# An antibody Fv against a winged helix DNA-binding protein

The starting design is an antibody Fv that sits across a mostly helical face of a winged helix DNA-binding protein from Actinomycetes.

Target sequence: MDDFPSALMVLHRELRGIYAATARRFGLTAQQVELLCLLGGRSPSLGELAAMLGCDKTNITGMVDRLERRELLSRAVDRNDRRVARLSLTAEGKVLSGQLRAAFVEAVAERWGPLDAADIAVVARLATSKSALSEQGDGRQAR

Starting design: VH: EVTLKESGPALVKPTQTLTLTCTFSGFLVDDAVENVGWIRQPPGKALEWLANIDDEDDKTYNPSLKNRLTISKDTSKNQVVLTMTNMDPVDTATYYCARIKYSSFAVWGQGTMVTVSS VL: DIQMTQSPSSLSASVGDRVTITCLASEDIDNVLAWYQQKPGKAPKLLIYAASYLYSGVPSRFSGSGSGTDYTLTISSLQPEDFATYYCQQYAEDPWTFGGGTKVEIK

This is the structural model for those sequences.
Amino acid sequence: MDDFPSALMVLHRELRGIYAATARRFGLTAQQVELLCLLGGRSPSLGELAAMLGCDKTNITGMVDRLERRELLSRAVDRNDRRVARLSLTAEGKVLSGQLRAAFVEAVAERWGPLDAADIAVVARLATSKSALSEQGDGRQAR
Amino acid sequence: EVTLKESGPALVKPTQTLTLTCTFSGFLVDDAVENVGWIRQPPGKALEWLANIDDEDDKTYNPSLKNRLTISKDTSKNQVVLTMTNMDPVDTATYYCARIKYSSFAVWGQGTMVTVSS
Amino acid sequence: DIQMTQSPSSLSASVGDRVTITCLASEDIDNVLAWYQQKPGKAPKLLIYAASYLYSGVPSRFSGSGSGTDYTLTISSLQPEDFATYYCQQYAEDPWTFGGGTKVEIK
Repeated sequence: MDDFPSALMVLHRELRGIYAATARRFGLTAQQVELLCLLGGRSPSLGELAAMLGCDKTNITGMVDRLERRELLSRAVDRNDRRVARLSLTAEGKVLSGQLRAAFVEAVAERWGPLDAADIAVVARLATSKSALSEQGDGRQAR
Repeated sequence: EVTLKESGPALVKPTQTLTLTCTFSGFLVDDAVENVGWIRQPPGKALEWLANIDDEDDKTYNPSLKNRLTISKDTSKNQVVLTMTNMDPVDTATYYCARIKYSSFAVWGQGTMVTVSS
Repeated sequence: DIQMTQSPSSLSASVGDRVTITCLASEDIDNVLAWYQQKPGKAPKLLIYAASYLYSGVPSRFSGSGSGTDYTLTISSLQPEDFATYYCQQYAEDPWTFGGGTKVEIK
């Protein structure tokens, strides 16, 4: 039986396996991979990073400390509020983030090969369709 | 730029215990000792992995040598120490410590030659 | 334990040659592999990790490829400073193991 929720579960398991294999190749945990990819060209605060990763601030602090010791990210004082530390990738961290991304693209291509345009279009449409997860910034901002 | 340097005796007699120290130097943010491995190379032969210790003090040893090896950190001195018991002439080798990044030996010390003979 | 078999054990080549060194793992290591260069009397240097990614500062003439059990280090245009012994190493499972080495001699 091959219904849509079951197919999604299979794809999720495959993708999770690709993430885990990528993390092993680079001597990282899956959360460290996600963190390094999320930082990209951004400079979030510790609190912002915790929200992006969906974990508590204590876990983030420990992870950030370990990555800083490995010289993959650095802290700087926020330009507008000296009590806030902002995080950014080092030069080495930027290179690693790009390599992680390239390895992921390779693994996806190896598993599924070239897909026809119709299949790609369906997946892209589902990924970009408006849902409860697609929060418009909207007029709910503080006035 | 963190660098590593091995120190220890150049000559050891059979049955003695070898103690090697890997010292980190350069800029350290909080004096943390990093992920470190020890590797040896007998003259003219291939590299052989000995032991690793990570930043959480988890240790792994080459099982062919595990009863003879002990790895530890002294974070107050920015050092990692390797002890190898019951030395034998076949243990004559250059001993390296190396910084582990991406589960690879990214930065190596210059090595220290240890000769085991009567 | 995963055994790593390198071939050839040695080779001679001229400056400008394309050099290929192979490494065979006794079981699938899923690209969890590094390559090192060691010049006589010197410590090894990391060239490549994760099978195909260049470590910082490594010249682009070096490349790594392969999958499963079969891996290759390629030097696209051999330079005089590339005279060295090259080692592969798996870090997929403990104990971490090295290949026997490949000595590259410049004619």

All structures here are predicted, and effects on binding are computed from their interfaces rather than measured. Binder residues carry the prefix H: (heavy chain) or L: (light chain), while target residues have none. Numbering is sequential along each chain.

The heavy chain pairs charges: H:D55 with R69, H:E56 with R66, H:R99 with E71, and H:K101 with E71 and E92. In CDR-H3, H:Y102 lies against F26, L72 and L96 and hydrogen-bonds to E92. The light chain gathers L:N31, L:V32, L:A50 and L:Y91 around R25, while L:Y49 and L:Y53 cover F26 and reach Q99.

Each round is compared with the baseline, the best design up to that point.

## Round 1: H:E56W, H:Y102K and L:Y91E

With H:E56W, H:Y102K and L:Y91E, the design ranks far lower. It cannot be placed reliably on the target, so its contacts are unknown. The mutations remove the acid paired with R66 and the rings resting on F26 and R25, and any of these losses could matter.

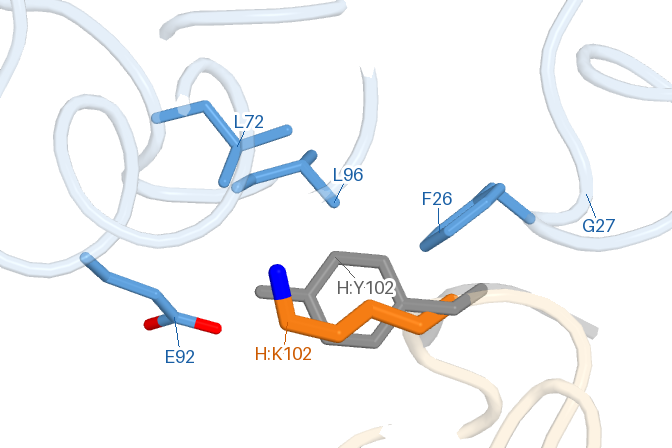
H:Y102K overlaid on the baseline pose near F26, L72, E92 and L96, with the old side chain gray, the new one orange and target residues blue. In every panel, a dashed line is a polar contact in that particular model; the discussion ignores those that don't recur across predictions.

## Round 2: H:D55R

H:D55R, in CDR-H2, sends computed binding sharply down, leaving no dependable model of the complex. The aspartate forms a salt bridge with R69, so an arginine here probably turns attraction into repulsion.

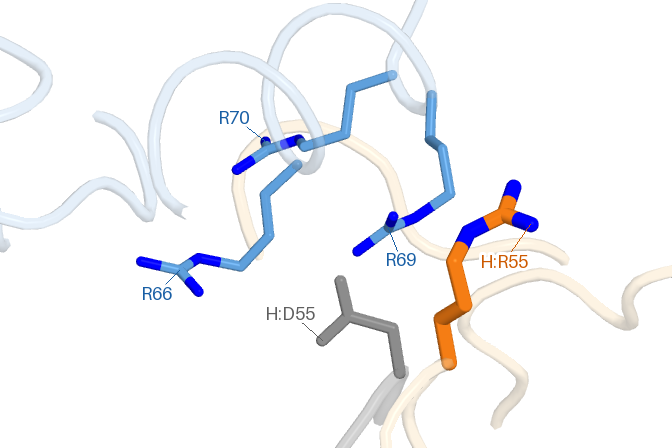
H:D55R with target residues R66, R69 and R70.

## Round 3: L:Y53Q

Predicted affinity falls steeply with L:Y53Q, and the binding geometry becomes uncertain. This CDR-L2 tyrosine lies against F26, Q99 and A103 and hydrogen-bonds to the A103 backbone. Glutamine can form hydrogen bonds, but presumably cannot replace the close fit of the ring.

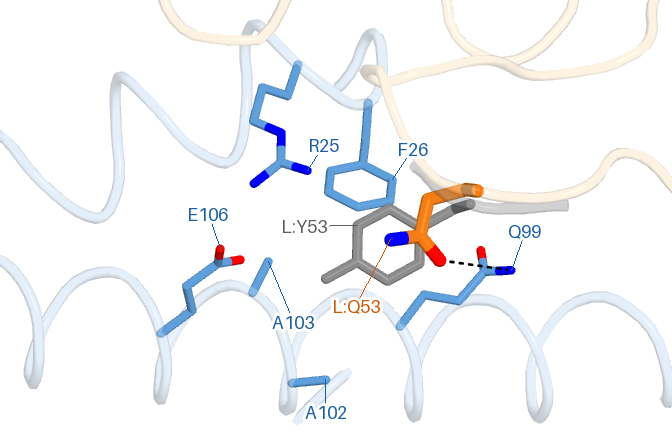
L:Y53Q with target residues F26, Q99 and A103.

## Round 4: L:Y53W

L:Y53W is computed to be strongly unfavorable, with no trustworthy placement of the Fv. Aromatic character alone thus seems insufficient: the larger indole may not fit where tyrosine does, beside F26 and A103.

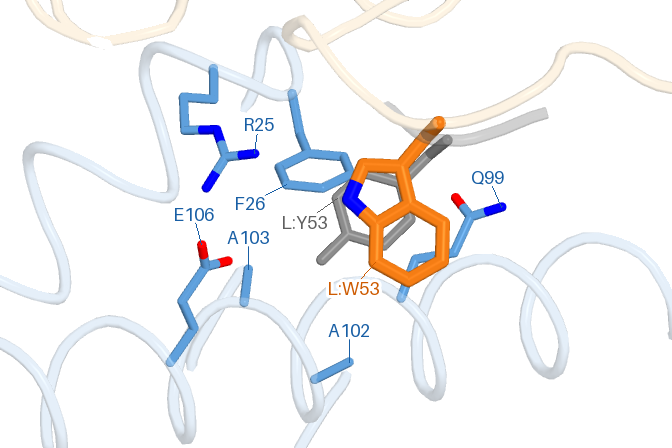
L:Y53W with target residues F26, Q99 and A103.

## Round 5: L:N31K

L:N31K, in CDR-L1, ranks higher and becomes the baseline. Lysine keeps the asparagine's packing against R25 and adds salt bridges to E106 and E110. These appear to outweigh the cost of a positive charge near R25. Elsewhere, H:R99 loses its hydrogen bond to the R69 backbone, and H:Y102 its packing against L72 and E92.

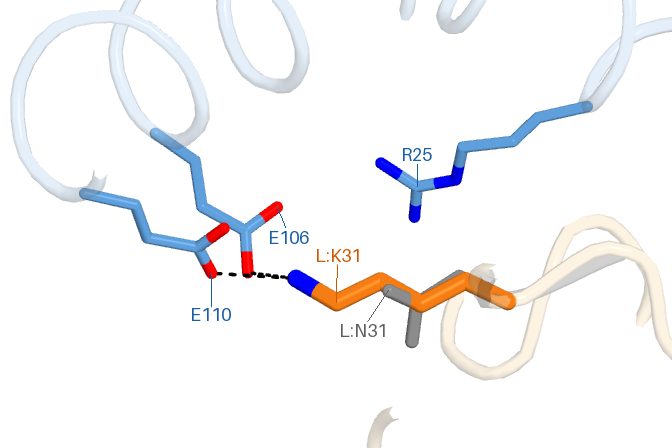
L:N31K with target residues R25, E106 and E110.

## Round 6: H:S103K

The predicted effect of H:S103K is negative, so the baseline stands. The CDR-H3 serine only grazes F26 and G27, whereas lysine rests against G27. That added contact does not explain the decline.

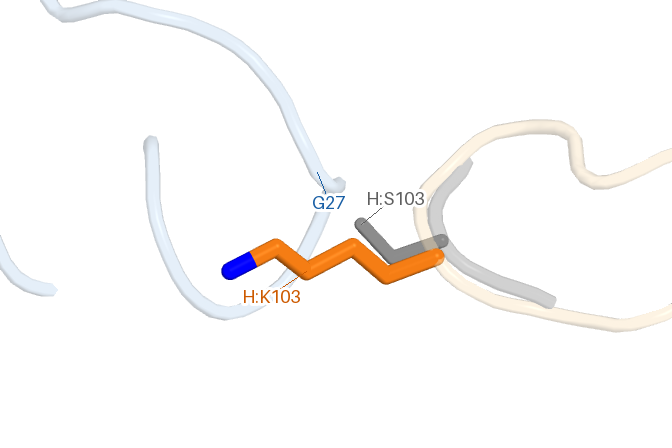
H:S103K with target residue G27.

## Round 7: H:Y102W, L:K31R and L:A50E

Combining H:Y102W, L:K31R and L:A50E drives computed binding far down, and no reliable pose emerges. In the baseline, the small L:A50 nestles against R25 and F26, where glutamate may be too bulky or polar. Tryptophan also removes the hydroxyl available to E92, and arginine reshapes the charged group facing E106 and E110. Their separate effects are unknown.

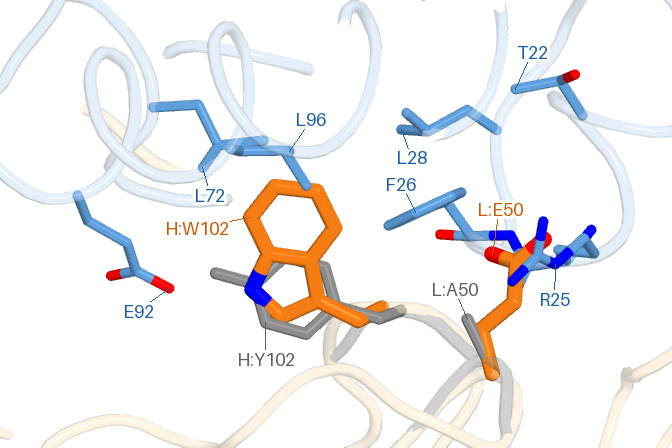
H:Y102W and L:A50E overlaid on the baseline pose near R25, F26, E92 and L96.

## Round 8: H:A32L, H:E34D and H:K101E

The variant carrying H:A32L, H:E34D and H:K101E ranks lower. H:L32 touches R69 as alanine does, but the shorter H:D34 loses contact with R69 and R70. Reversing the charge of H:K101 removes its salt bridges to E71 and E92. H:R99 also parts from E71, and H:D55 from R66. Lost charge pairing is a plausible cause, though no mutation is isolated.

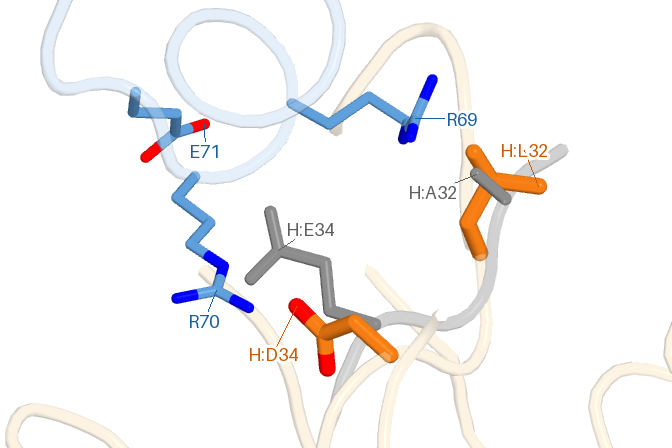
H:E34D and H:A32L with target residues R69, R70 and E71.

## Round 9: H:S103K, L:V32E and L:Y53F

With H:S103K, L:V32E and L:Y53F, predicted affinity rises, and all three enter the baseline. L:E32 retains the valine's packing against R25 and adds a salt bridge to R24. L:F53 gives up the hydrogen bond to A103, but keeps the ring contacts and extends them to A102. H:K103 meets G27, while H:E34 lets go of R69 and R70.

Because H:S103K alone ranks lower, the gain probably comes from one or both light-chain mutations, or from how the three act together.

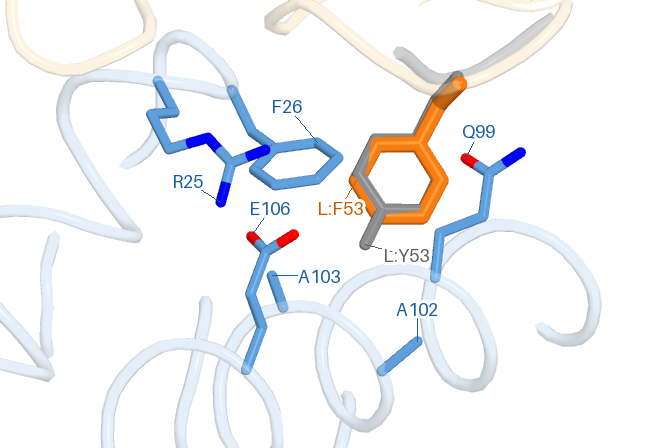
L:Y53F with target residues F26, Q99, A102 and A103.

## Round 10: L:K31D, L:Y49Q and L:F53Q

Together, L:K31D, L:Y49Q and L:F53Q have a large negative predicted effect. The new contacts cannot be modelled with confidence. Glutamines replace a framework ring and a CDR-L2 ring that cover F26, and an acid replaces the lysine paired with E106 and E110. Both packing and charge matching probably suffer.

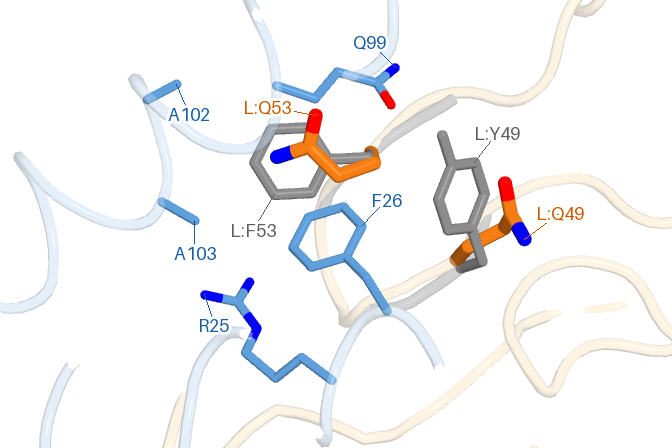
L:F53Q and L:Y49Q overlaid on the baseline pose near F26, Q99, A102 and A103.

## Round 11: H:F27H, H:K101G and L:K31Y

The set H:F27H, H:K101G and L:K31Y is computed to be highly unfavorable. H:H27 loses the phenylalanine's contact with E71, H:G101 cannot pair with E92, and H:Y102 leaves F26. L:Y31 still lies against R25 but lacks the charge for salt bridges to E106 and E110. The loss of positive partners for the target's acids likely contributes.

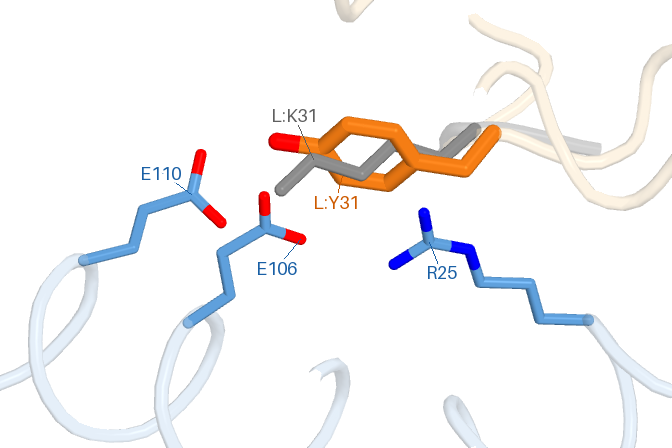
L:K31Y with target residues R25, E106 and E110.

## Round 12: H:A32I, H:N35G and L:S52G

H:A32I, H:N35G and L:S52G take computed binding up, and the baseline adopts them. None of the new residues contacts the target steadily, and of the old ones only L:S52 brushes it, at R25. The gains lie nearby: H:D30 makes a backbone hydrogen bond with R69, and H:V33 settles against R69 and R70, although H:Y102 loses its contact with F26. An indirect adjustment of CDR-H1 may be responsible, but no single mutation can be credited.

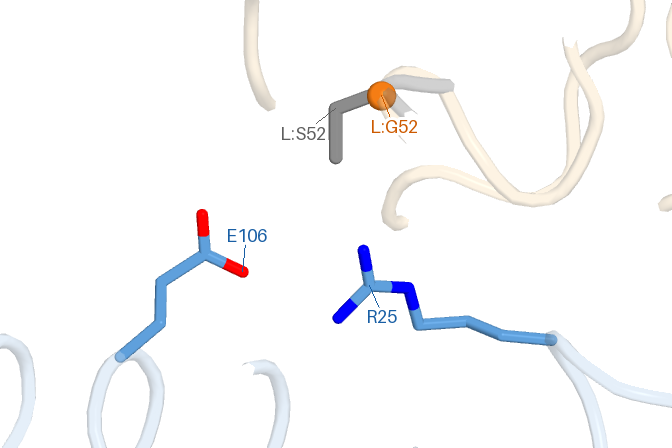
L:S52G with target residues R25 and E106.

## Round 13: H:E34D, H:Y102W and L:K31D

On introducing H:E34D, H:Y102W and L:K31D, predicted affinity falls sharply. H:D34 keeps the salt bridge to R70 but not the packing. H:W102 touches F26 and L72 as well as L96, yet loses the hydrogen bond to E92. L:D31 pairs with R25 but abandons the bridges to E106 and E110 and puts a negative charge near E106. The new contacts apparently fail to make up for these costs.

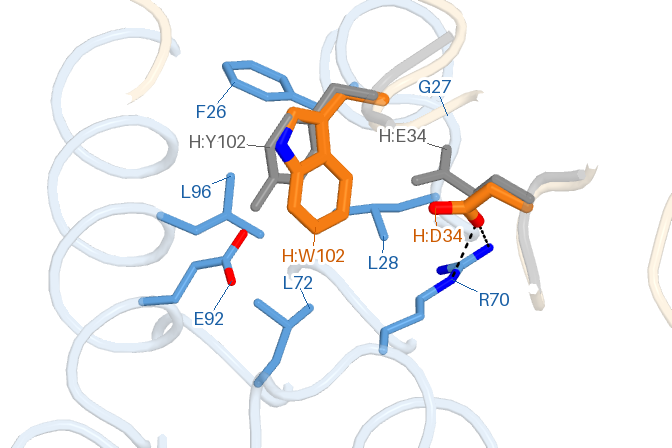
H:Y102W and H:E34D with target residues F26, R70, L72, E92 and L96.

## Round 14: H:D55Q, H:K101D and H:K103W

The design with H:D55Q, H:K101D and H:K103W ranks far lower, and its position on the target is unresolved. Glutamine removes the charge paired with R66 and R69, and aspartate probably repels E92. Tryptophan replaces a lysine that touches G27 and, in this baseline, hydrogen-bonds to the R24 backbone.

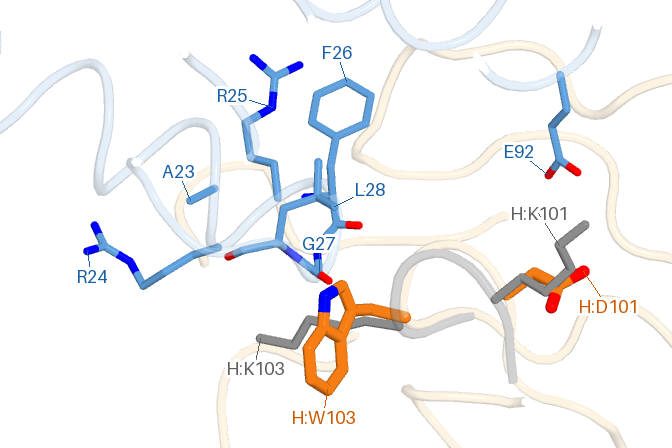
H:K103W and H:K101D overlaid on the baseline pose near R24, G27 and E92.

## The resulting design

The best design is the baseline from round 12, which ranks far higher than the start and has a confidently predicted interface. It carries H:A32I, H:N35G, H:S103K, L:N31K, L:V32E, L:S52G and L:Y53F.

Final design: VH: EVTLKESGPALVKPTQTLTLTCTFSGFLVDDIVEGVGWIRQPPGKALEWLANIDDEDDKTYNPSLKNRLTISKDTSKNQVVLTMTNMDPVDTATYYCARIKYKSFAVWGQGTMVTVSS VL: DIQMTQSPSSLSASVGDRVTITCLASEDIDKELAWYQQKPGKAPKLLIYAAGFLYSGVPSRFSGSGSGTDYTLTISSLQPEDFATYYCQQYAEDPWTFGGGTKVEIK

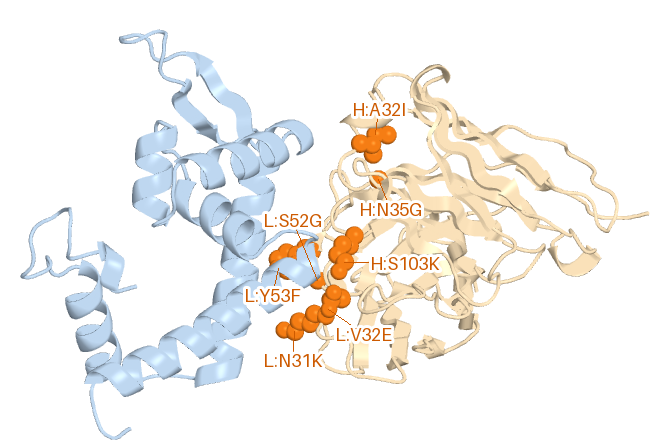
The whole final complex, with the target pale blue, the binder pale orange and side chains that differ from the start as orange spheres.

## What this target wants from a binder

The predictions favor charges matched patch by patch. Acids at H:34, H:55 and H:56 face the cluster of R66, R69 and R70, while acids at L:30 and L:32 face R24. Lysine suits H:101, opposite E92, and L:31, where it reaches E106 and E110 despite the nearby R25. Single mutations support the charges at H:55 and L:31 most directly.

Around R25 and F26, the models favor close packing: phenylalanine or tyrosine at L:53, tyrosines at L:49 and L:91, and a small residue at L:50. Tyrosine at H:102 combines packing against L96 with a hydrogen bond to E92. Except at L:53, these preferences rest on contacts and combined mutations.

The predictions argue against reversing or neutralizing the paired charges, and against glutamine or tryptophan at L:53. They also caution against judging a side chain by an added contact, which can accompany lower computed binding.